The starting design is a 114-residue nanobody, modelled against a polymerase beta nucleotidyltransferase domain-containing protein from a Nitrososphaeria archaeon. Every structure and binding effect here is computed, and none is measured.

Target sequence: MIEESRRKTKILSVHEKREIIKLLKEAFNNIDEVSLAIIHGGFIECRVFRDIDIALYLSCVPLREDVLEEVREALEKKLDIAIDIQILNYAPPRFIVKALKNGLIIVEKVPGFRGILFIHALEELNRLKRPRNIKLI

Starting nanobody: QVQLVETGGGLVQPGGSLRLSCTASGFSISNYLMTWYRQAPGKQRELVAVISSSGSYKNYTDSVRGRFTISRDNTKNMVYLQMNSLKPEDTAVYYCNVLGRSSWGQGTQVTVSS

Structure prediction before any mutation:
Amino acid sequence: MIEESRRKTKILSVHEKREIIKLLKEAFNNIDEVSLAIIHGGFIECRVFRDIDIALYLSCVPLREDVLEEVREALEKKLDIAIDIQILNYAPPRFIVKALKNGLIIVEKVPGFRGILFIHALEELNRLKRPRNIKLI
Amino acid sequence: QVQLVETGGGLVQPGGSLRLSCTASGFSISNYLMTWYRQAPGKQRELVAVISSSGSYKNYTDSVRGRFTISRDNTKNMVYLQMNSLKPEDTAVYYCNVLGRSSWGQGTQVTVSS
Repeated sequence: MIEESRRKTKILSVHEKREIIKLLKEAFNNIDEVSLAIIHGGFIECRVFRDIDIALYLSCVPLREDVLEEVREALEKKLDIAIDIQILNYAPPRFIVKALKNGLIIVEKVPGFRGILFIHALEELNRLKRPRNIKLI
Repeated sequence: QVQLVETGGGLVQPGGSLRLSCTASGFSISNYLMTWYRQAPGKQRELVAVISSSGSYKNYTDSVRGRFTISRDNTKNMVYLQMNSLKPEDTAVYYCNVLGRSSWGQGTQVTVSS
């Protein structure tokens, strides 16, 4: 049976996770296009995990995800752990709320950014749960 | 070229009003959350107001809530900040930006002085 080594189940010490978090923070903080970075999922929430989930908000206008691929590959090589990247700019509101609520924010380049996104995503969730008002003309 | 140009600042007495304008060029603001920030001398830049892409959601820092109103006109590619009941502590350079963008324009100076 062939198993992909970067997605192999892992258990790391608190110290090993802390060193990985430090590397991730340095890597994403140095990317000008990244304004918010959140580690979420099993790496943060569980002792046993298979990959590192990173949610990013991009500051570039227009949006450019292509700048991330070289960094992702370099981190995967260095860590021997799969890095899964999600882009918050078009993520569903439920995903944004969960990532902000349960995740670890490692980069926040604009003061107040997390609060703005969280409240906006909550308002979008409330709209999706309630019928739209239909205005008669 | 992506550009955001702030105008409408000036000198005003306490209790006065100003309307700031932000003109965007090189892109359409229609799909972006837009913000106003301000920076007083010797202080960090702070969020003042945010407006969603449609304009249906607006929020403000506590110190300006009830006095300032953010608005947008997507057809003109413009964002506004109506500032009423101005106080000396509102003295700052005001900046318009896309939420999360770290590149800033020159801003517009607002000075509230008796």

Residues are numbered sequentially along each chain, without an antibody numbering scheme. At the outset, the nanobody's V2, F27, Y32 and V98 gather around V61 in a target loop. Its L33, L47, V50, Y57 and L99 lie against a helical stretch of the target bearing F113, I116, I119, H120 and E123. Nanobody S56 hydrogen-bonds to target R127, and the backbone of G100 to target S35.

Q: Is binding impaired by Y32S?

A: Yes, the prediction is weaker binding. In CDR1, Y32 rests against target V61, and with serine the model finds no reliable pose. This arrangement may depend on the ring to cover the hydrophobic valine. The starting design stays.

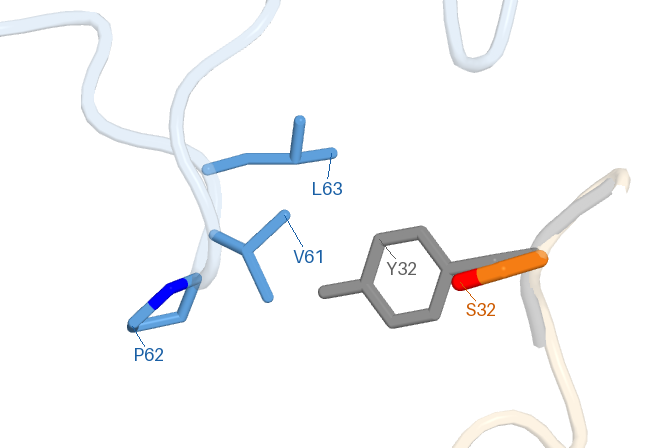
Y32S laid onto the earlier pose near target V61, P62 and L63, with the old side chain gray, the new one orange and target residues blue. These views use one predicted model apiece and draw its polar contacts as dashes; a bond that most other predictions lack is treated as absent in the text.

Q: How does S56L change affinity for the target?

A: It probably lowers it. S56 in CDR2 hydrogen-bonds to target R127, whereas the leucine mutant cannot be placed with confidence. Leucine has no hydroxyl to offer arginine, which may explain the loss, so serine stays.

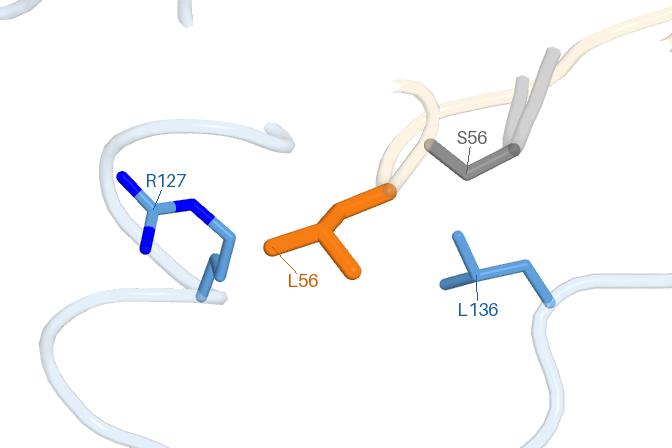
S56L beside target R127 and L136.

Q: What does L99G do to affinity?

A: It raises the predicted affinity. L99 in CDR3 leans on target F113 and I116. Glycine gives up that packing, its backbone hydrogen-bonds to target S35, and the pose shifts. Nanobody F27 and Y32 move from target V61 to C60, with Y32 also bonding to the C60 backbone, while nanobody Y57 leaves target I119.

Removing the side chain plausibly lets CDR3 settle closer to the strand carrying S35. This becomes the best design so far.

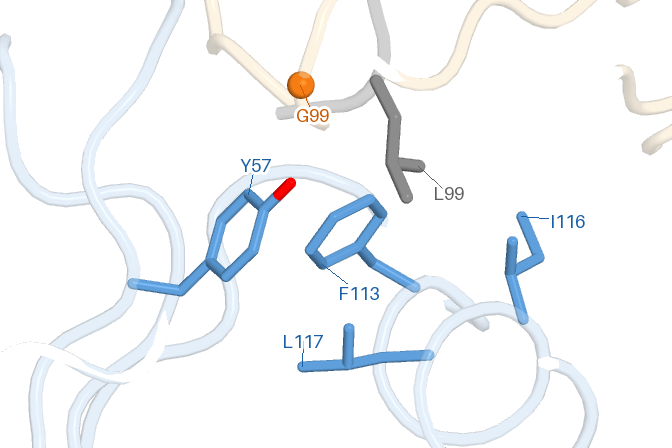
L99G among target Y57, F113, I116 and L117.

Q: Does S102V make this a better or a worse binder?

A: A much worse one, by prediction. S102 in CDR3 sits against target K109, and valine leaves no trustworthy pose. A branched, nonpolar group may be a poor neighbour for this charged loop residue. Serine is kept.

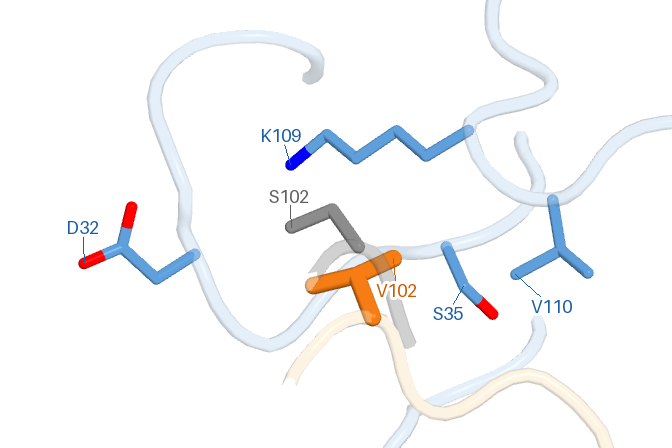
S102V with target D32, S35, K109 and V110.

Q: Is binding impaired by N59D?

A: Yes, severely in the model. The nanobody's N59 in CDR2 only grazes target I119, yet the aspartate mutant has no dependable pose. So faint a contact does not explain the drop, though a negative charge beside a hydrophobic side chain could contribute. The mutation is dropped.

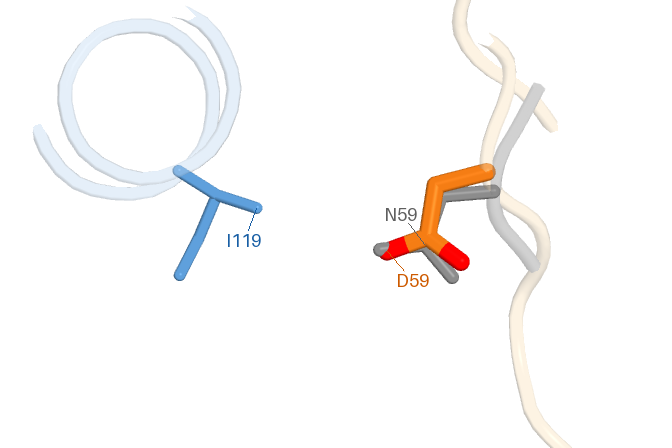
N59D near target I119.

Q: How does V98M change affinity?

A: It probably lowers it sharply. V98 in CDR3 nestles against target C60, and with methionine the model cannot settle on a placement. Both side chains are hydrophobic, so methionine's extra length is the likelier problem. Valine stays.

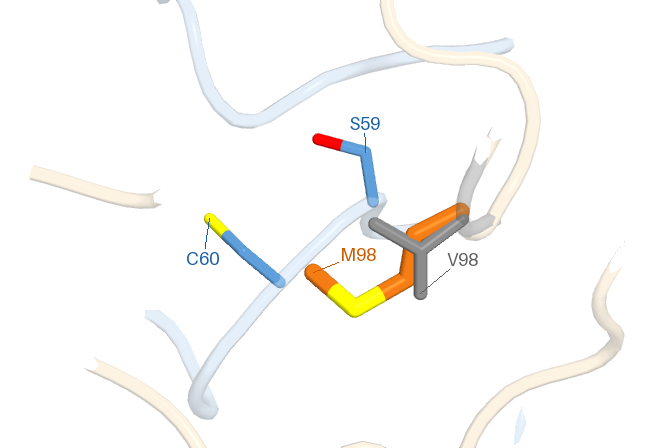
V98M next to target S59 and C60.

Q: What does G100A do to affinity?

A: It greatly reduces the computed affinity. G100 in CDR3 bonds through its backbone to target S35, and no convincing pose survives the added methyl group. There may be no room for a side chain, or the loop may need a bend that glycine adopts most easily. Glycine is retained.

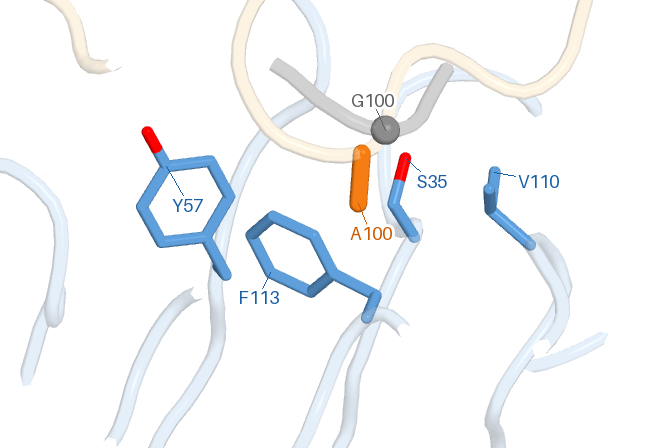
G100A with target S35, Y57, V110 and F113.

Q: With L99G in place, does Y32S make a better or a worse binder?

A: A far better one, the model predicts. Here nanobody Y32 lies against target S59 and C60 and bonds to the C60 backbone, while serine bonds to the S59 backbone instead. Nanobody N31 gains packing on target V61. In CDR3, V98 and R101 leave target C60, and R101 picks up contact with target D32 and a hydrogen bond to S59.

The same mutation hurt the starting design, and L99G is the only difference between the backgrounds. In the shifted pose, a small polar residue seems to let CDR1 approach the target's main chain. The best design so far is now Y32S/L99G.

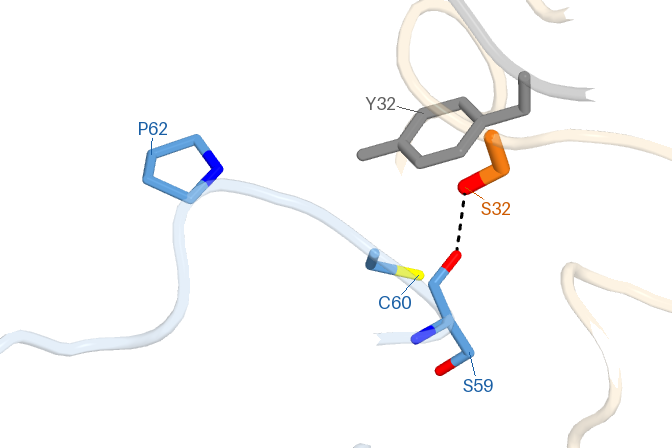
Y32S beside target S59, C60 and P62.

Q: Is binding impaired by L33R?

A: Yes, the predicted loss is large. L33 in CDR1 presses on target I116, and the arginine mutant yields no credible pose. A long, charged side chain probably fits badly against this largely hydrophobic helix face. Leucine stays.

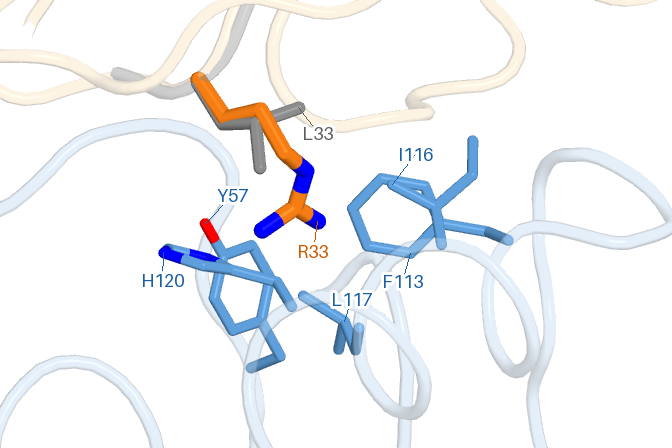
L33R laid onto the earlier pose, with target Y57, F113, I116, L117 and H120.

Q: How does G100S change affinity?

A: It probably cuts it steeply. Glycine's backbone bonds to target S35, while serine, like alanine, leaves the placement uncertain. Since small polar and nonpolar replacements both fare badly, the position appears to need glycine's size or flexibility, and glycine is kept.

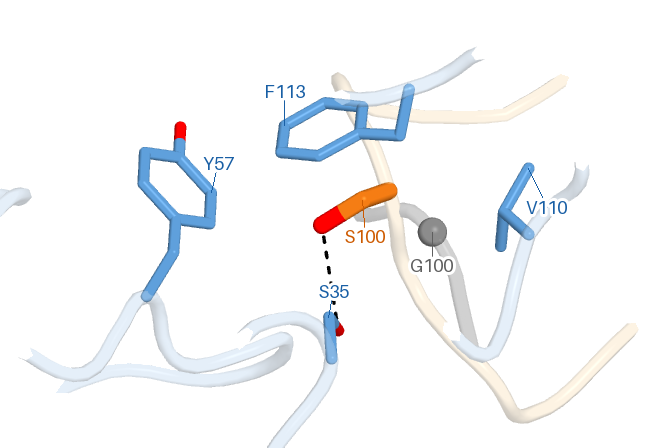
G100S with target S35, Y57, V110 and F113.

Q: What does S28T do to affinity?

A: It leaves the predicted affinity about the same. Neither serine nor threonine makes lasting contact with the target from this CDR1 position, so the extra methyl presumably has little to affect. It is not carried forward.

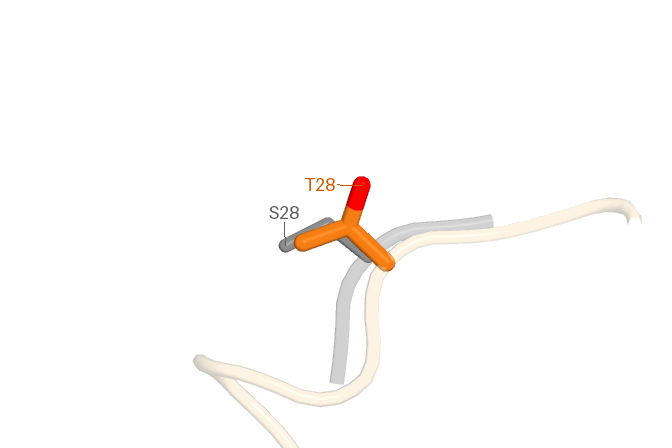
S28T, with no target residue close enough to draw.

Q: Does S52G make a better or a worse binder?

A: Neither; it stays comparable in the model. Serine and glycine alike only brush target H120 from CDR2. Nanobody L33 trades target I116 for F113 and H120, with no evident net benefit. The hydroxyl seems dispensable here, but without a gain S52 stays.

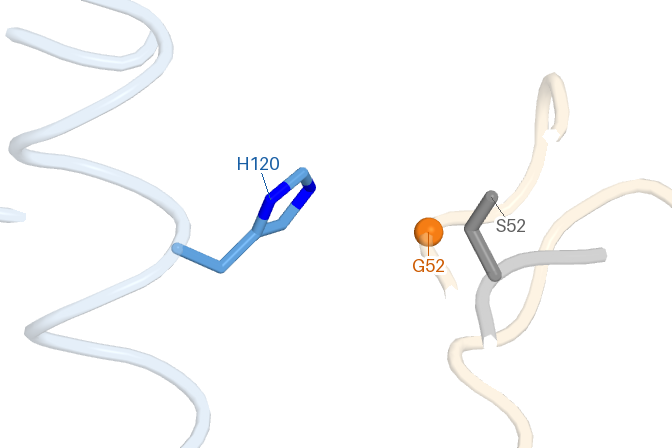
S52G near target H120.

Q: Is binding impaired by N31D?

A: No, it is predicted to be preserved. N31 in CDR1 touches target V61 and hydrogen-bonds to its backbone. Aspartate keeps the packing and loses the bond, which suggests that the bond contributes little. The best design so far is unchanged.

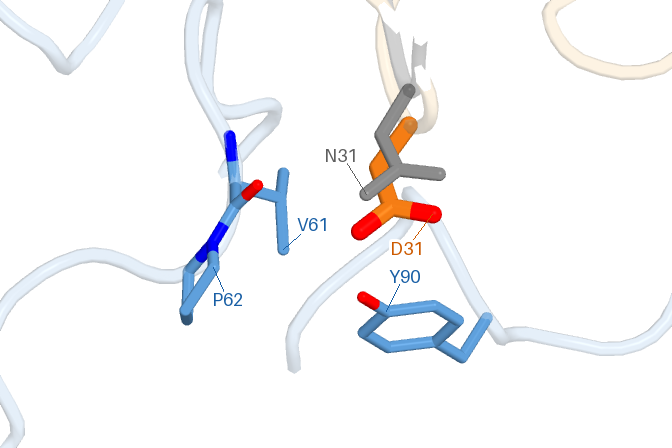
N31D with target V61, P62 and Y90.

Q: How does N31I change affinity?

A: It probably raises it. Isoleucine also gives up asparagine's bond to target V61, but packs against C60, V61 and Y90, and its backbone bonds to target N89. Nanobody S32 adds a bond to the target's L58 backbone and packing on S59, while L33 moves from target I116 to F113.

A branched hydrophobic side chain plausibly suits the nonpolar patch where this loop meets a helix. N31I joins the best design so far.

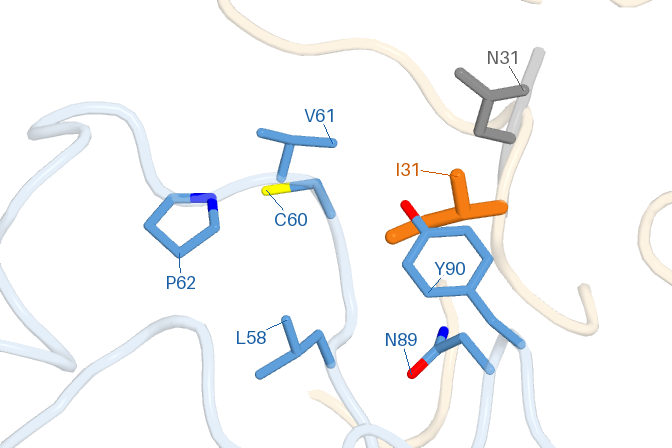
N31I among target L58, C60, V61, P62, N89 and Y90.

Q: What does T35D do to affinity?

A: It reduces it drastically in the prediction. The nanobody's T35 in CDR1 makes only glancing contact with target I116, and aspartate gives no reliable pose. That contact alone explains little, but burying a charge near the hydrophobic helix could be costly. Threonine remains.

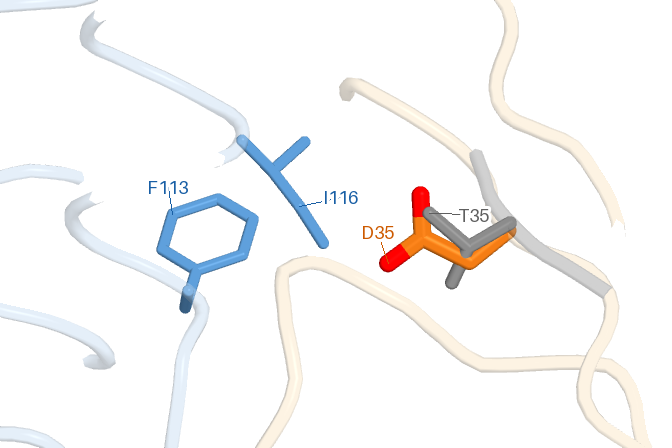
T35D laid onto the earlier pose, near target F113 and I116.

Q: Does G99F make a better or a worse binder?

A: A far worse one is expected. The backbone of G99 bonds to target S35, and with phenylalanine the model loses confidence in the pose. Leucine also did less well than glycine here, so bulk probably holds CDR3 away from the strand. G99 stays.

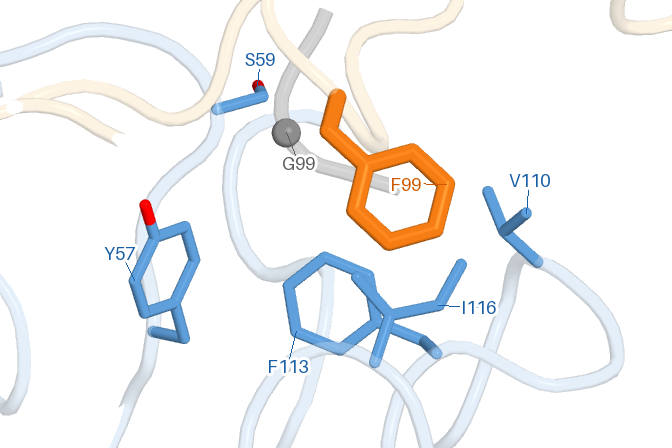
G99F with target Y57, S59, V110, F113 and I116.

Q: Is binding impaired by L33F?

A: Yes, heavily, according to the model. By now nanobody L33 fits against target F113, L117 and H120, and its backbone bonds to target Y57. With phenylalanine the nanobody adopts a different pose, putting the ring against target Q86, A91, P92 and F95. Taken with L33R, this suggests that the original site has little room for anything larger than leucine, which is kept.

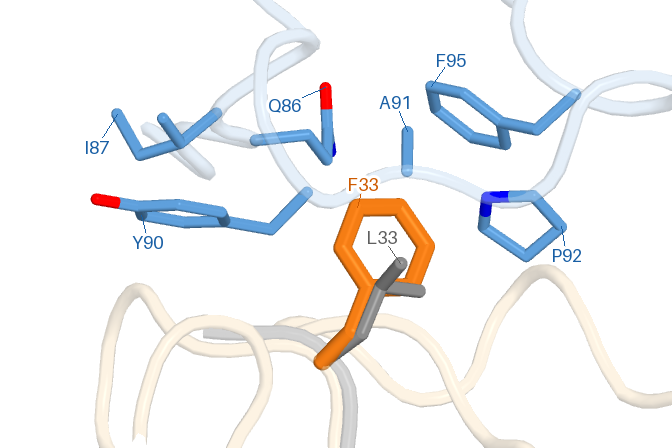
L33F with the old binder laid onto the new pose, near target Q86, I87, Y90, A91, P92 and F95.

Q: How does V98S change affinity?

A: It probably leaves it about the same. Nanobody V98 now rests on target S59, and serine bonds to that residue's backbone instead. Nanobody S28 gains packing and a backbone bond with target V61, and I31 reaches target L58. However, R101 loses its contact with target D32 and its backbone bond to S35. The gains and losses may cancel, and valine stays.

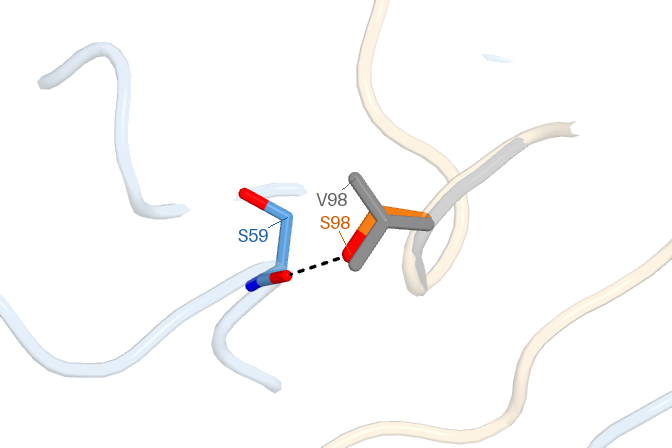
V98S beside target S59.

The best design overall is N31I/Y32S/L99G. It has a confidently modelled interface and is predicted to bind far better than the start.

Final nanobody: QVQLVETGGGLVQPGGSLRLSCTASGFSISISLMTWYRQAPGKQRELVAVISSSGSYKNYTDSVRGRFTISRDNTKNMVYLQMNSLKPEDTAVYYCNVGGRSSWGQGTQVTVSS

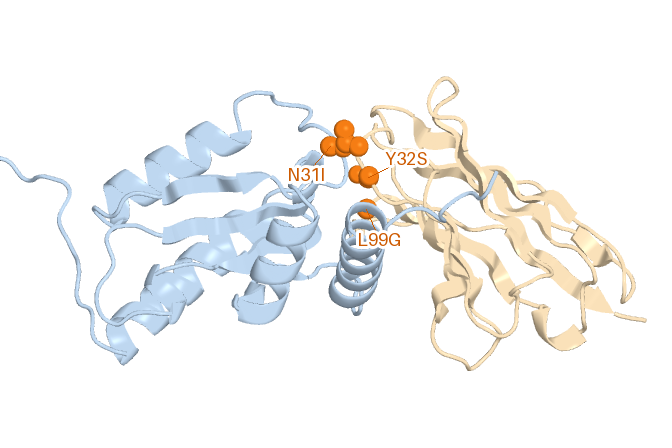
The final complex, with the target pale blue, the nanobody pale orange and the side chains that differ from the start as orange spheres.

For this target, the predictions favor a close approach to its strands and the adjoining loop. That means glycine at nanobody positions 99 and 100, with the backbones of G99 and R101 bonding to target S35 in the final model. Once G99 is present, they favor a small polar serine at 32 to reach the main chain of target L58 and S59. Position 98 accepts a compact valine or serine.

Hydrophobic side chains of moderate size carry much of the remaining modelled interface. Nanobody I31 covers target C60, V61 and Y90, and L33 fits against F113, L117 and H120. The nanobody's L47 and V50 meet target I116, its Y57 meets H120 and E123, and its W104 meets V110, although these positions were never varied.

The predictions argue against bulk at nanobody positions 33, 98 and 99, a side chain at 100, aspartate at 35 or 59, and hydrophobic replacements for the serines at 56 and 102. Positions 28 and 52 tolerate the small changes tried. Above all, they favor judging each mutation in its current pose, since a side chain that helps in one arrangement can be in the way in the next.